# Mutating a minibinder against a DUF1330 domain-containing protein

The target is a DUF1330 domain-containing protein from Sphingosinicellaceae.

Target sequence: MDSDGPHYLLVSAKVSDRAKMGAYAKALADSGLYARHGGFYRFIGQPCADMESWDGSSIVCAEFPSRSAAEAFWHSAEYQNDIKPLRDGAGTFHVALFPAAPTKATVKA

Starting binder sequence: NSEEQIEKDEALYKELSDDIIKKAKPYAEKIEIFEGENAGAIFYFRKGIIISIDFSEGIIIFRAPDPKELVAFQAQNAALQAALFETIFALQQ

Structure prediction before any mutation:
Amino acid sequence: MDSDGPHYLLVSAKVSDRAKMGAYAKALADSGLYARHGGFYRFIGQPCADMESWDGSSIVCAEFPSRSAAEAFWHSAEYQNDIKPLRDGAGTFHVALFPAAPTKATVKA
Amino acid sequence: NSEEQIEKDEALYKELSDDIIKKAKPYAEKIEIFEGENAGAIFYFRKGIIISIDFSEGIIIFRAPDPKELVAFQAQNAALQAALFETIFALQQ
């Protein structure tokens, strides 16, 4: 039983090549890869307010049911070899994984 | 040059919103469209799934009472998801 709890895969993105980004988005959506790892988007886009010198990036917030699910998605051969390269040169991206529930909850509801 | 950019942005907004509406319409129970400075849309689907788009802010939010419903919905509606993704990054300046 995965006791890690949900995790957010957060992507900071500045897109400079919309066509490449579109091809990436279509390939990712068509692949079903998110769903196979239990992942889904919570939100995508710009902040509603710049609180302190926001750099203009959009955020993609995806949630996975566990750390291992998120890592399996990210490190999968399909994502790394077939999908992610479609966005090479499309912009500047920073990606990290964060726990959604950092408490010590180890019992599933 | 801001007037020319405004005209391009408005044309792009309409093209993208029409595409999203077309892709969402077979599944949506209700669609609310907002125009003007708060341009956007809210799509209501079965199982309490809601997709809201704010074209002026450039953000899409997905909500559902049960997160497993979002996993299934997004996988089963890949064309809509691709269109939503493309819309947000096309609106990024």

All structures and outcomes described here are computed predictions, not experimental measurements.

1. The modeled complex suggests that E57I with I88N leaves binding about the same as in the starting design. In a binder loop, I57 keeps the glutamate's contact with target C48 and adds target Q46. In binder helix 3, N88 still touches target I44 and forms hydrogen bonds to its backbone and to target S58. Binder A90 settles against target R18, while binder F89 loses target I44. Gains and losses may cancel, and neither mutation is kept.

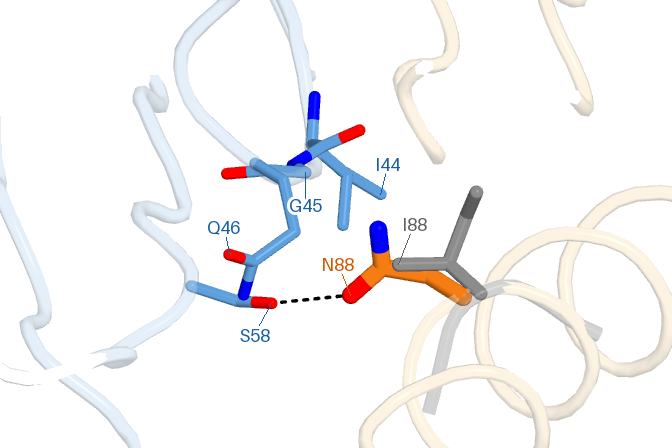
Binder mutation I88N near target I44, G45, Q46 and S58, with the old side chain gray, the new one orange and target residues blue. Dashes in these pictures mark polar contacts in a single prediction; the discussion ignores those that don't recur across predictions.

2. The candidate with E57R and V71R is predicted to bind far worse and is dropped. Binder E57 normally touches target C48, and V71, in binder helix 2, fits against target A35, G38 and F40. The variant cannot be placed reliably, so its contacts are unknown. Arginine is plausibly too long and polar for the valine's site, although the two mutations are not separated here.

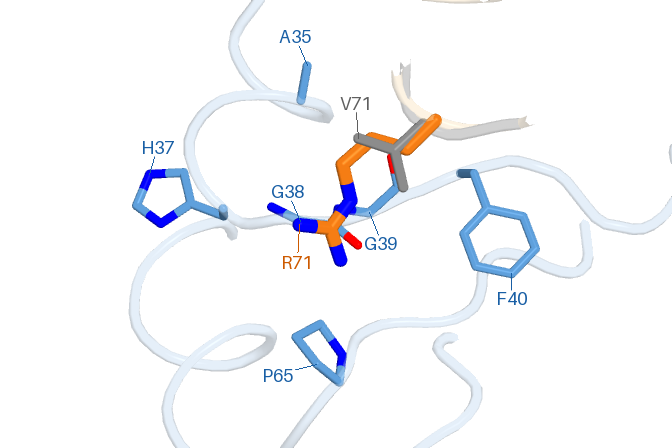
V71R laid onto the earlier design's pose, near target A35, G38 and F40.

3. For A78P, the prediction is essentially no effect on binding. Proline in binder helix 3 rests against target A29 just as alanine does, so either compact side chain appears acceptable. The starting design remains the best design so far.

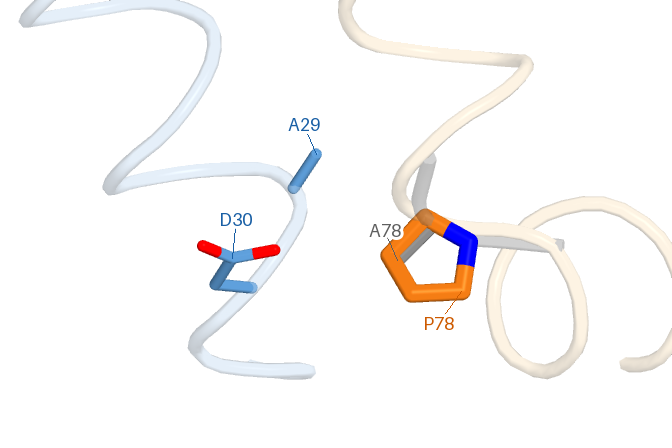
A78P beside target A29 and D30.

4. Modeling suggests that F62R greatly loosens binding. F62, in binder strand 4, lies against target Y41, R42 and I44, and its backbone hydrogen-bonds to that of target R42. With arginine, no dependable complex emerges. A likely reason is that a broad nonpolar ring gives way to a positive charge beside a target arginine. The binder keeps F62.

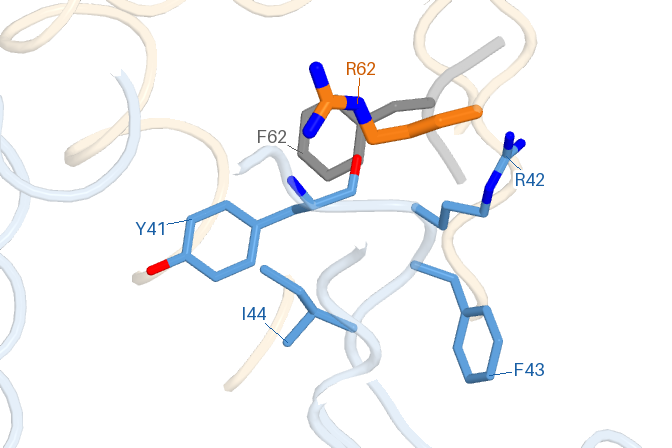
F62R superimposed on the earlier design's pose, with target Y41, R42, F43 and I44.

5. The candidate with V71R and I88Q is discarded, with much weaker predicted binding. The original valine meets target A35, G38 and F40, and the isoleucine meets target I44, but neither replacement can be located with confidence. V71R is the stronger suspect, since it also appears in candidate 2, whereas candidate 1 tolerates an amide at binder position 88.

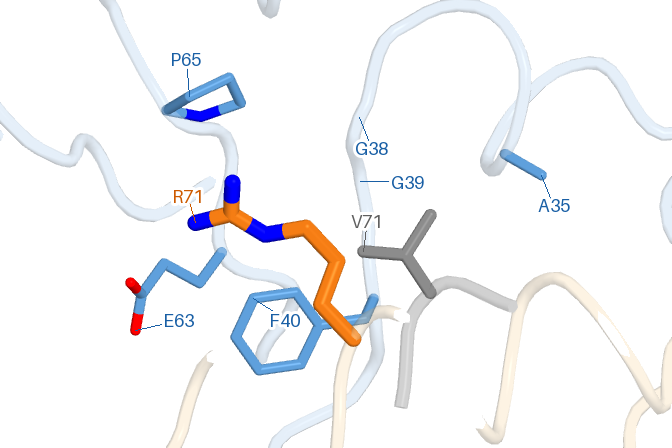
V71R among target A35, G38, F40 and E63.

6. With E86D, the prediction is enhanced binding. In binder helix 3, the glutamate touches target G22, whereas the aspartate forms a salt bridge with target R18. The charge is unchanged, so the shorter side chain probably positions it better. Binder F85, I88 and A90 gain packing with target V60, G45 and R18, respectively. Meanwhile binder F89 loses target I44 and S58, and binder A90 loses its backbone hydrogen bond to target R18. This candidate becomes the best design so far, and D86 is carried forward.

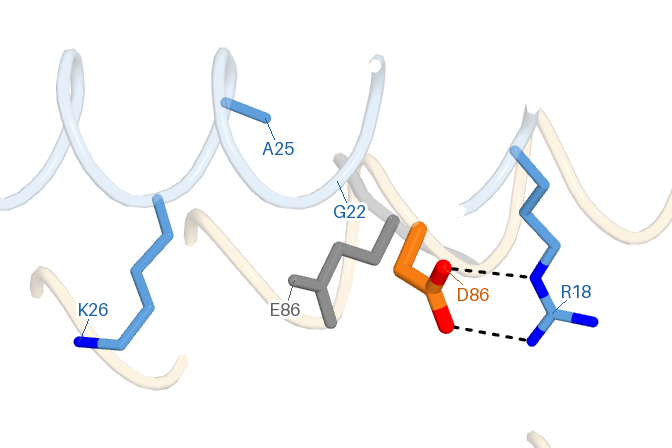
E86D with target R18, G22, A25 and K26.

7. The modeled complex suggests that I88L with Q92F sharply loosens binding relative to the best design so far. Binder L88 retains the contacts with target I44 and G45. Binder Q92 hydrogen-bonds to the backbone of target A13 and G56, which a phenyl ring cannot do, and F92 instead leans on target Q46. Binder F85 also loses target V60. The missing hydrogen bonds may explain the decline, but leucine's different shape could contribute. Both mutations are rejected.

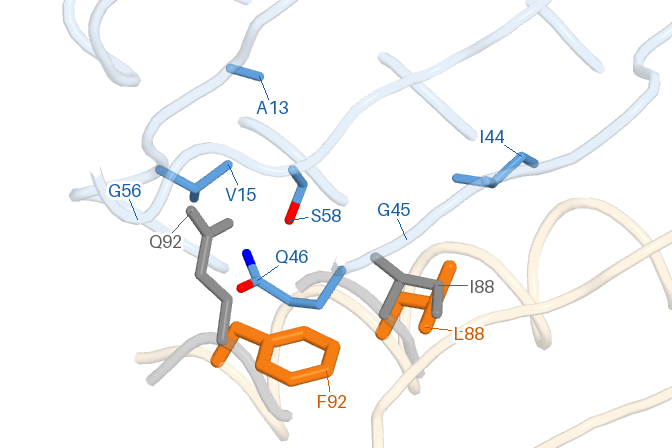
Q92F and I88L near target A13, I44, G45, Q46 and G56.

8. The candidate with L16Y and F62W shows no clear gain or loss in predicted binding. L16, in binder helix 1, only grazes target R18, and tyrosine there has no consistent partner. Binder W62 preserves the phenylalanine's contacts and backbone hydrogen bond and also reaches target F43, while binder helix 3 gains some contacts and loses others. A larger aromatic ring thus seems to fit at binder position 62, but neither mutation is adopted.

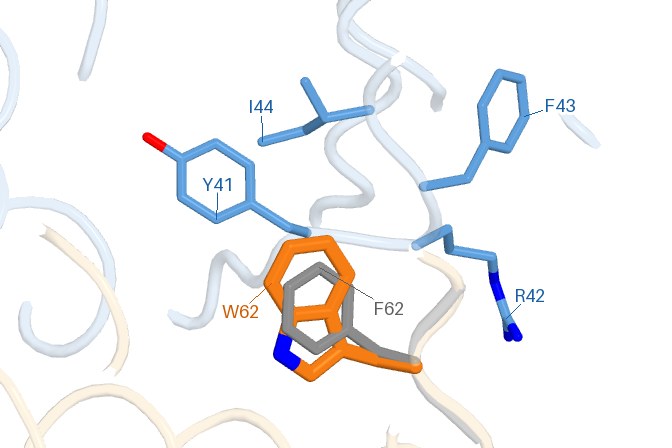
F62W alongside target Y41, R42, F43 and I44.

9. For E57P with L70Y, the prediction is greatly reduced binding, and the pair is dropped. Binder P57 touches target P47 as well as C48, and binder Y70 meets target F40 as leucine does. Among other shifts, binder Q74 loses its packing with target Y41, and binder F85 loses target V60. Proline may constrain the loop, or tyrosine may crowd binder helix 2, but the contacts do not settle the cause.

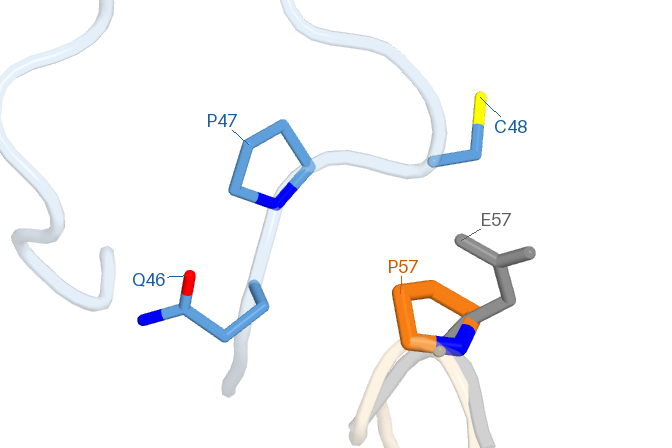
E57P beside target Q46, P47 and C48.

10. Modeling suggests that G58K leaves binding largely unchanged. This residue of binder strand 4 keeps its backbone hydrogen bond with target Q46, and the lysine adds packing against the same residue. The useful interaction appears to belong to the main chain, which either amino acid supplies. Glycine stays.

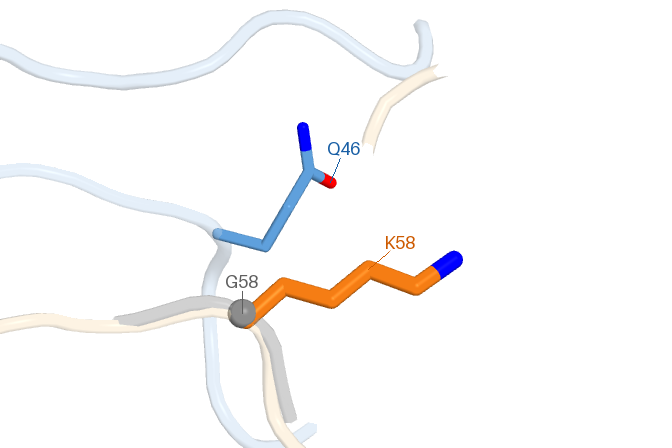
G58K next to target Q46.

11. The candidate with A78Y and F85L is predicted to bind far worse and is set aside. Binder Y78 extends beyond target A29 to D30 and G32. Binder L85 keeps the phenylalanine's contacts with target A25, Y41 and I44 but loses target V60. Tyrosine may be too bulky, or leucine may fill its nonpolar site poorly; neither is tested alone.

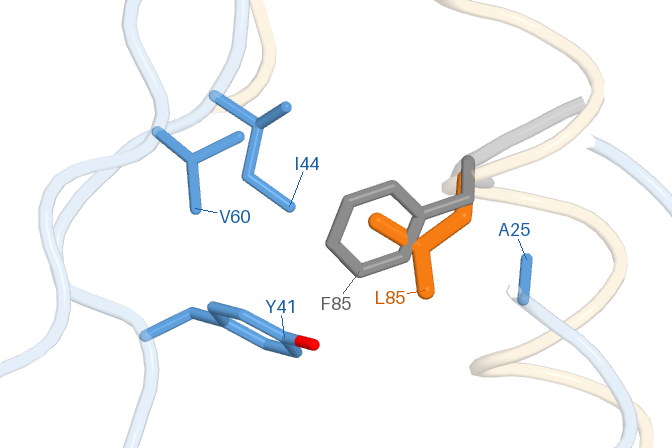
F85L with target A25, Y41, I44 and V60.

12. With L70I, the prediction is reduced binding, so leucine is retained. Both side chains touch target F40, and binder F85 and F89 even gain target M21 and A13, respectively, so the contacts do not explain the loss. Isoleucine branches closer to the backbone and may sit less comfortably in binder helix 2.

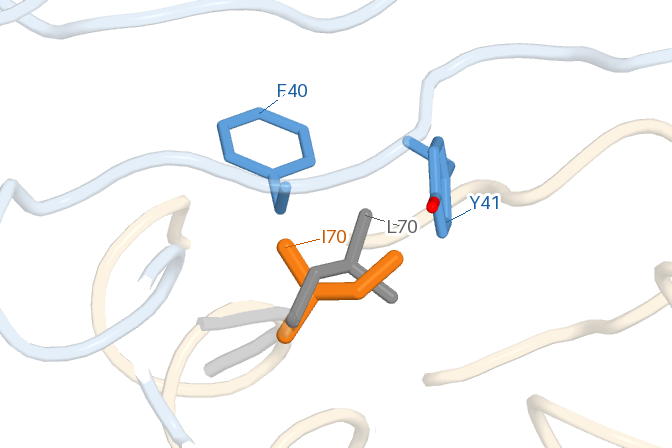
L70I near target F40 and Y41.

13. Modeling suggests that F62D severely loosens binding. It removes the ring that covers target Y41, R42 and I44, and no reliable arrangement of the two proteins is found. Both charges now fare badly at this binder position while tryptophan is tolerated, which points to a need for a large nonpolar surface. The mutation is rejected.

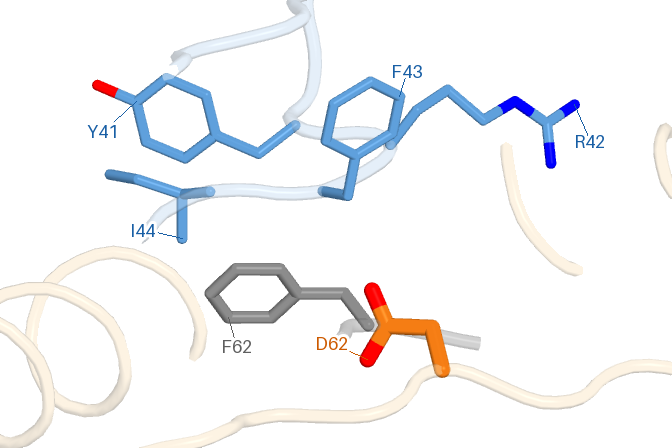
F62D with target Y41, R42, F43 and I44.

14. The P67V candidate is dropped, as its predicted binding is far weaker. P67, in binder helix 2, rests on target F40, but the valine variant has no trustworthy placement. Since valine is also small and nonpolar, proline's contribution may lie in its ring shape or its restraint of the backbone.

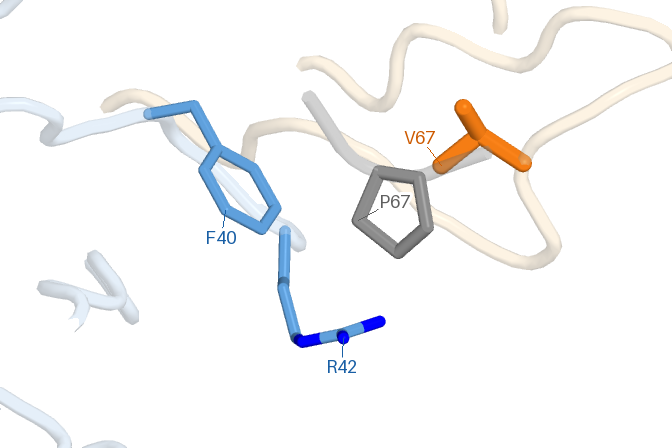
P67V laid onto the earlier design's pose, beside target F40 and R42.

15. For V71Y, the prediction is a large reduction in binding. Valine's fit against target A35, G38 and F40 gives way to an uncertain complex. Alanine and glycine let a partner approach the target backbone closely, probably leaving too little room for tyrosine or for the arginine tried earlier. Valine is kept.

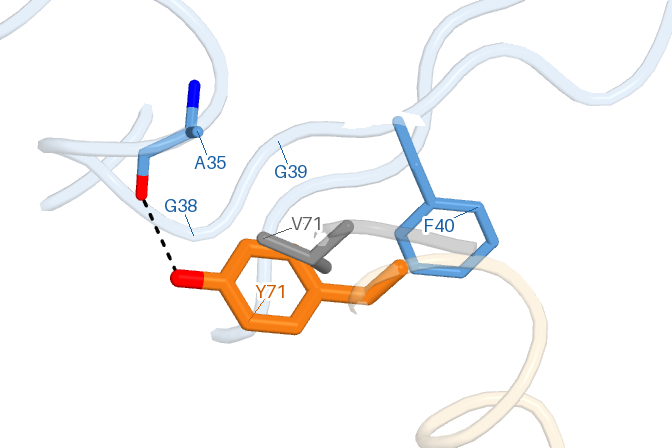
V71Y near target A35, G38, G39 and F40.

16. Modeling suggests that F62D with I88R greatly loosens binding, and neither is carried forward. The original residues together cover target Y41, R42, I44 and G45, while the variant cannot be positioned reliably. F62D alone has a similar effect, so this result says little about arginine at binder position 88.

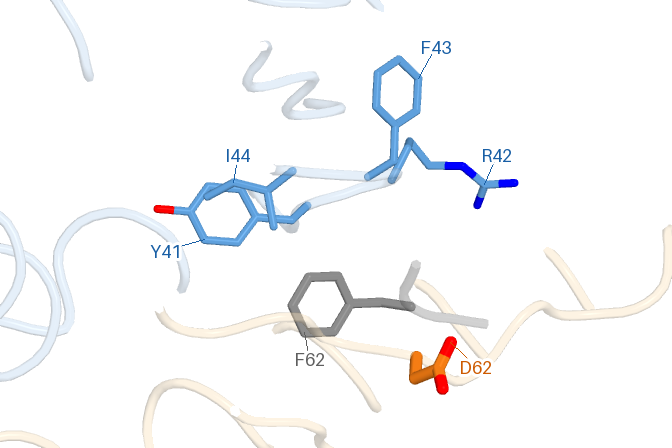
F62D in the double mutant, with target Y41, R42, F43 and I44.

17. The candidate with E57M and F85M is predicted to bind about as well as the best design so far. Binder M57 touches target P47 in addition to C48. Binder M85 holds target A25 and I44 but gives up Y41 and V60. Flexible methionine may substitute adequately for the ring, or a gain at one position may hide a loss at the other. Neither mutation is kept.

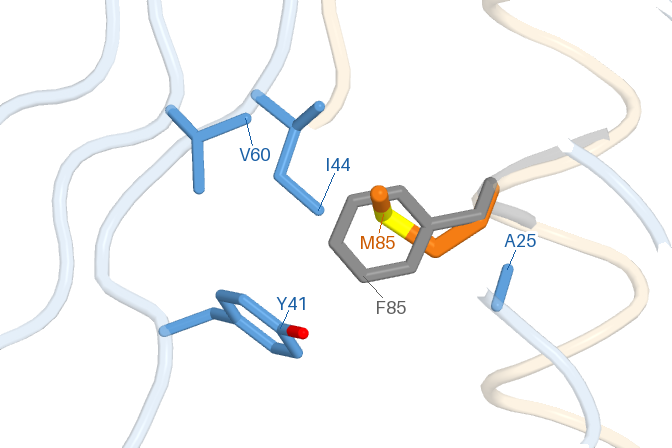
F85M among target A25, Y41, I44 and V60.

18. With A78P and F89Y, the prediction is enhanced binding. Binder P78 keeps the alanine's contact with target A29. Binder Y89 retains the phenylalanine's contacts with target V15 and M21 and extends to G22 and A25 on the target helix. Because A78P alone is neutral in the starting design, the tyrosine's wider coverage is the likelier cause, although F89Y is not tested alone. Both mutations enter the best design so far.

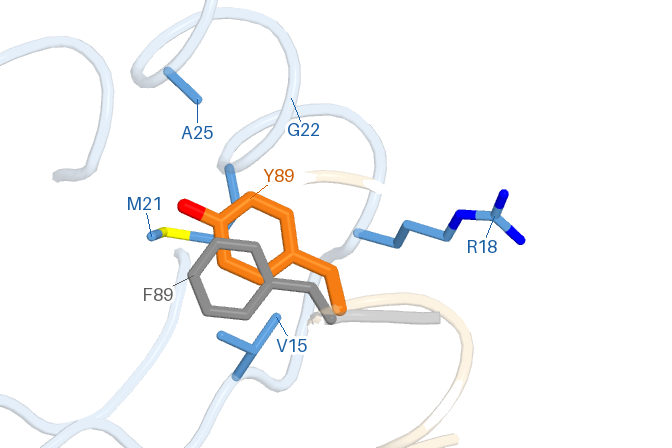
F89Y with target V15, R18, M21, G22 and A25.

19. Modeling suggests that A64G sharply loosens binding. A64, in a binder loop, has no persistent contact with the target, yet the glycine variant yields no dependable complex. Direct contacts cannot account for this. Glycine may make the connection between binder strand 4 and helix 2 too flexible to hold them in place. Alanine stays.

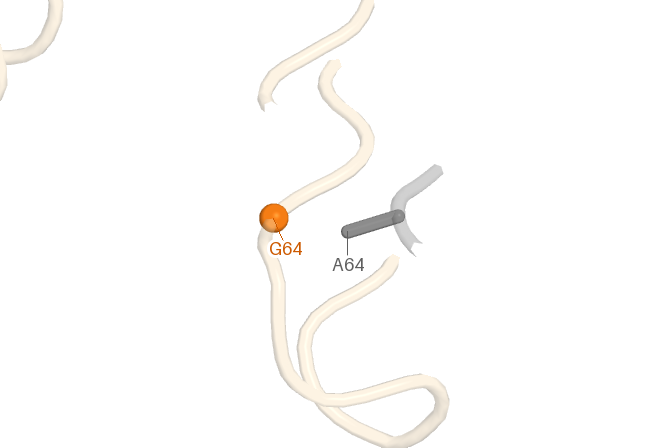
A64G laid onto the earlier design's pose, with no target residue close enough to be drawn.

The best design overall is candidate 18, which carries A78P, E86D and F89Y. Its interface is modeled with confidence, and it is predicted to bind far better than the starting design.

Final binder sequence: NSEEQIEKDEALYKELSDDIIKKAKPYAEKIEIFEGENAGAIFYFRKGIIISIDFSEGIIIFRAPDPKELVAFQAQNPALQAALFDTIYALQQ

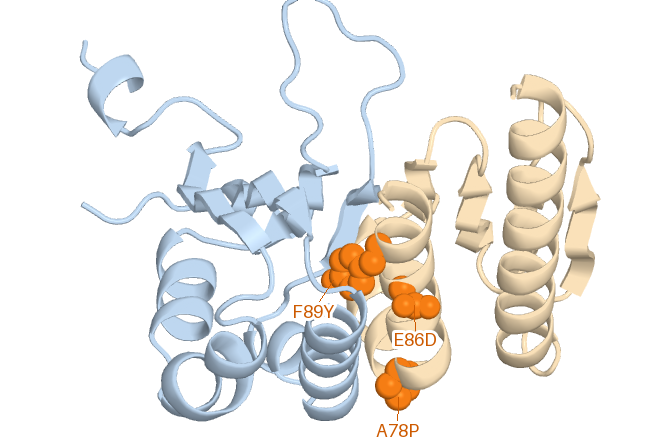
The whole final complex, with the target pale blue, the binder pale orange and the side chains that differ from the start as orange spheres.

Against this target, the predictions favor a binder strand whose G58, I60 and F62 pair with the backbone of target Q46, I44 and R42. Binder position 62 suits an aromatic ring, either phenylalanine or tryptophan, and fares badly with either charge. Around target F40, they favor keeping binder P67, L70 and V71, with binder Q74 hydrogen-bonding to the backbone of target Y41. Shape seems critical here, since even isoleucine in place of leucine lowers predicted binding.

Along binder helix 3, the favored residues are alanine or proline at 78, phenylalanine or possibly methionine at 85, aspartate at 86 to pair with target R18, and tyrosine at 89 against target V15, M21, G22 and A25. A glutamine able to hydrogen-bond to the target backbone is probably worth keeping at binder position 92. Binder positions 57, 58 and 88 accept some substitutions without evident benefit. The predictions argue against charge at binder position 62, bulk at 71, valine in place of proline at 67, and glycine in the supporting loop at 64.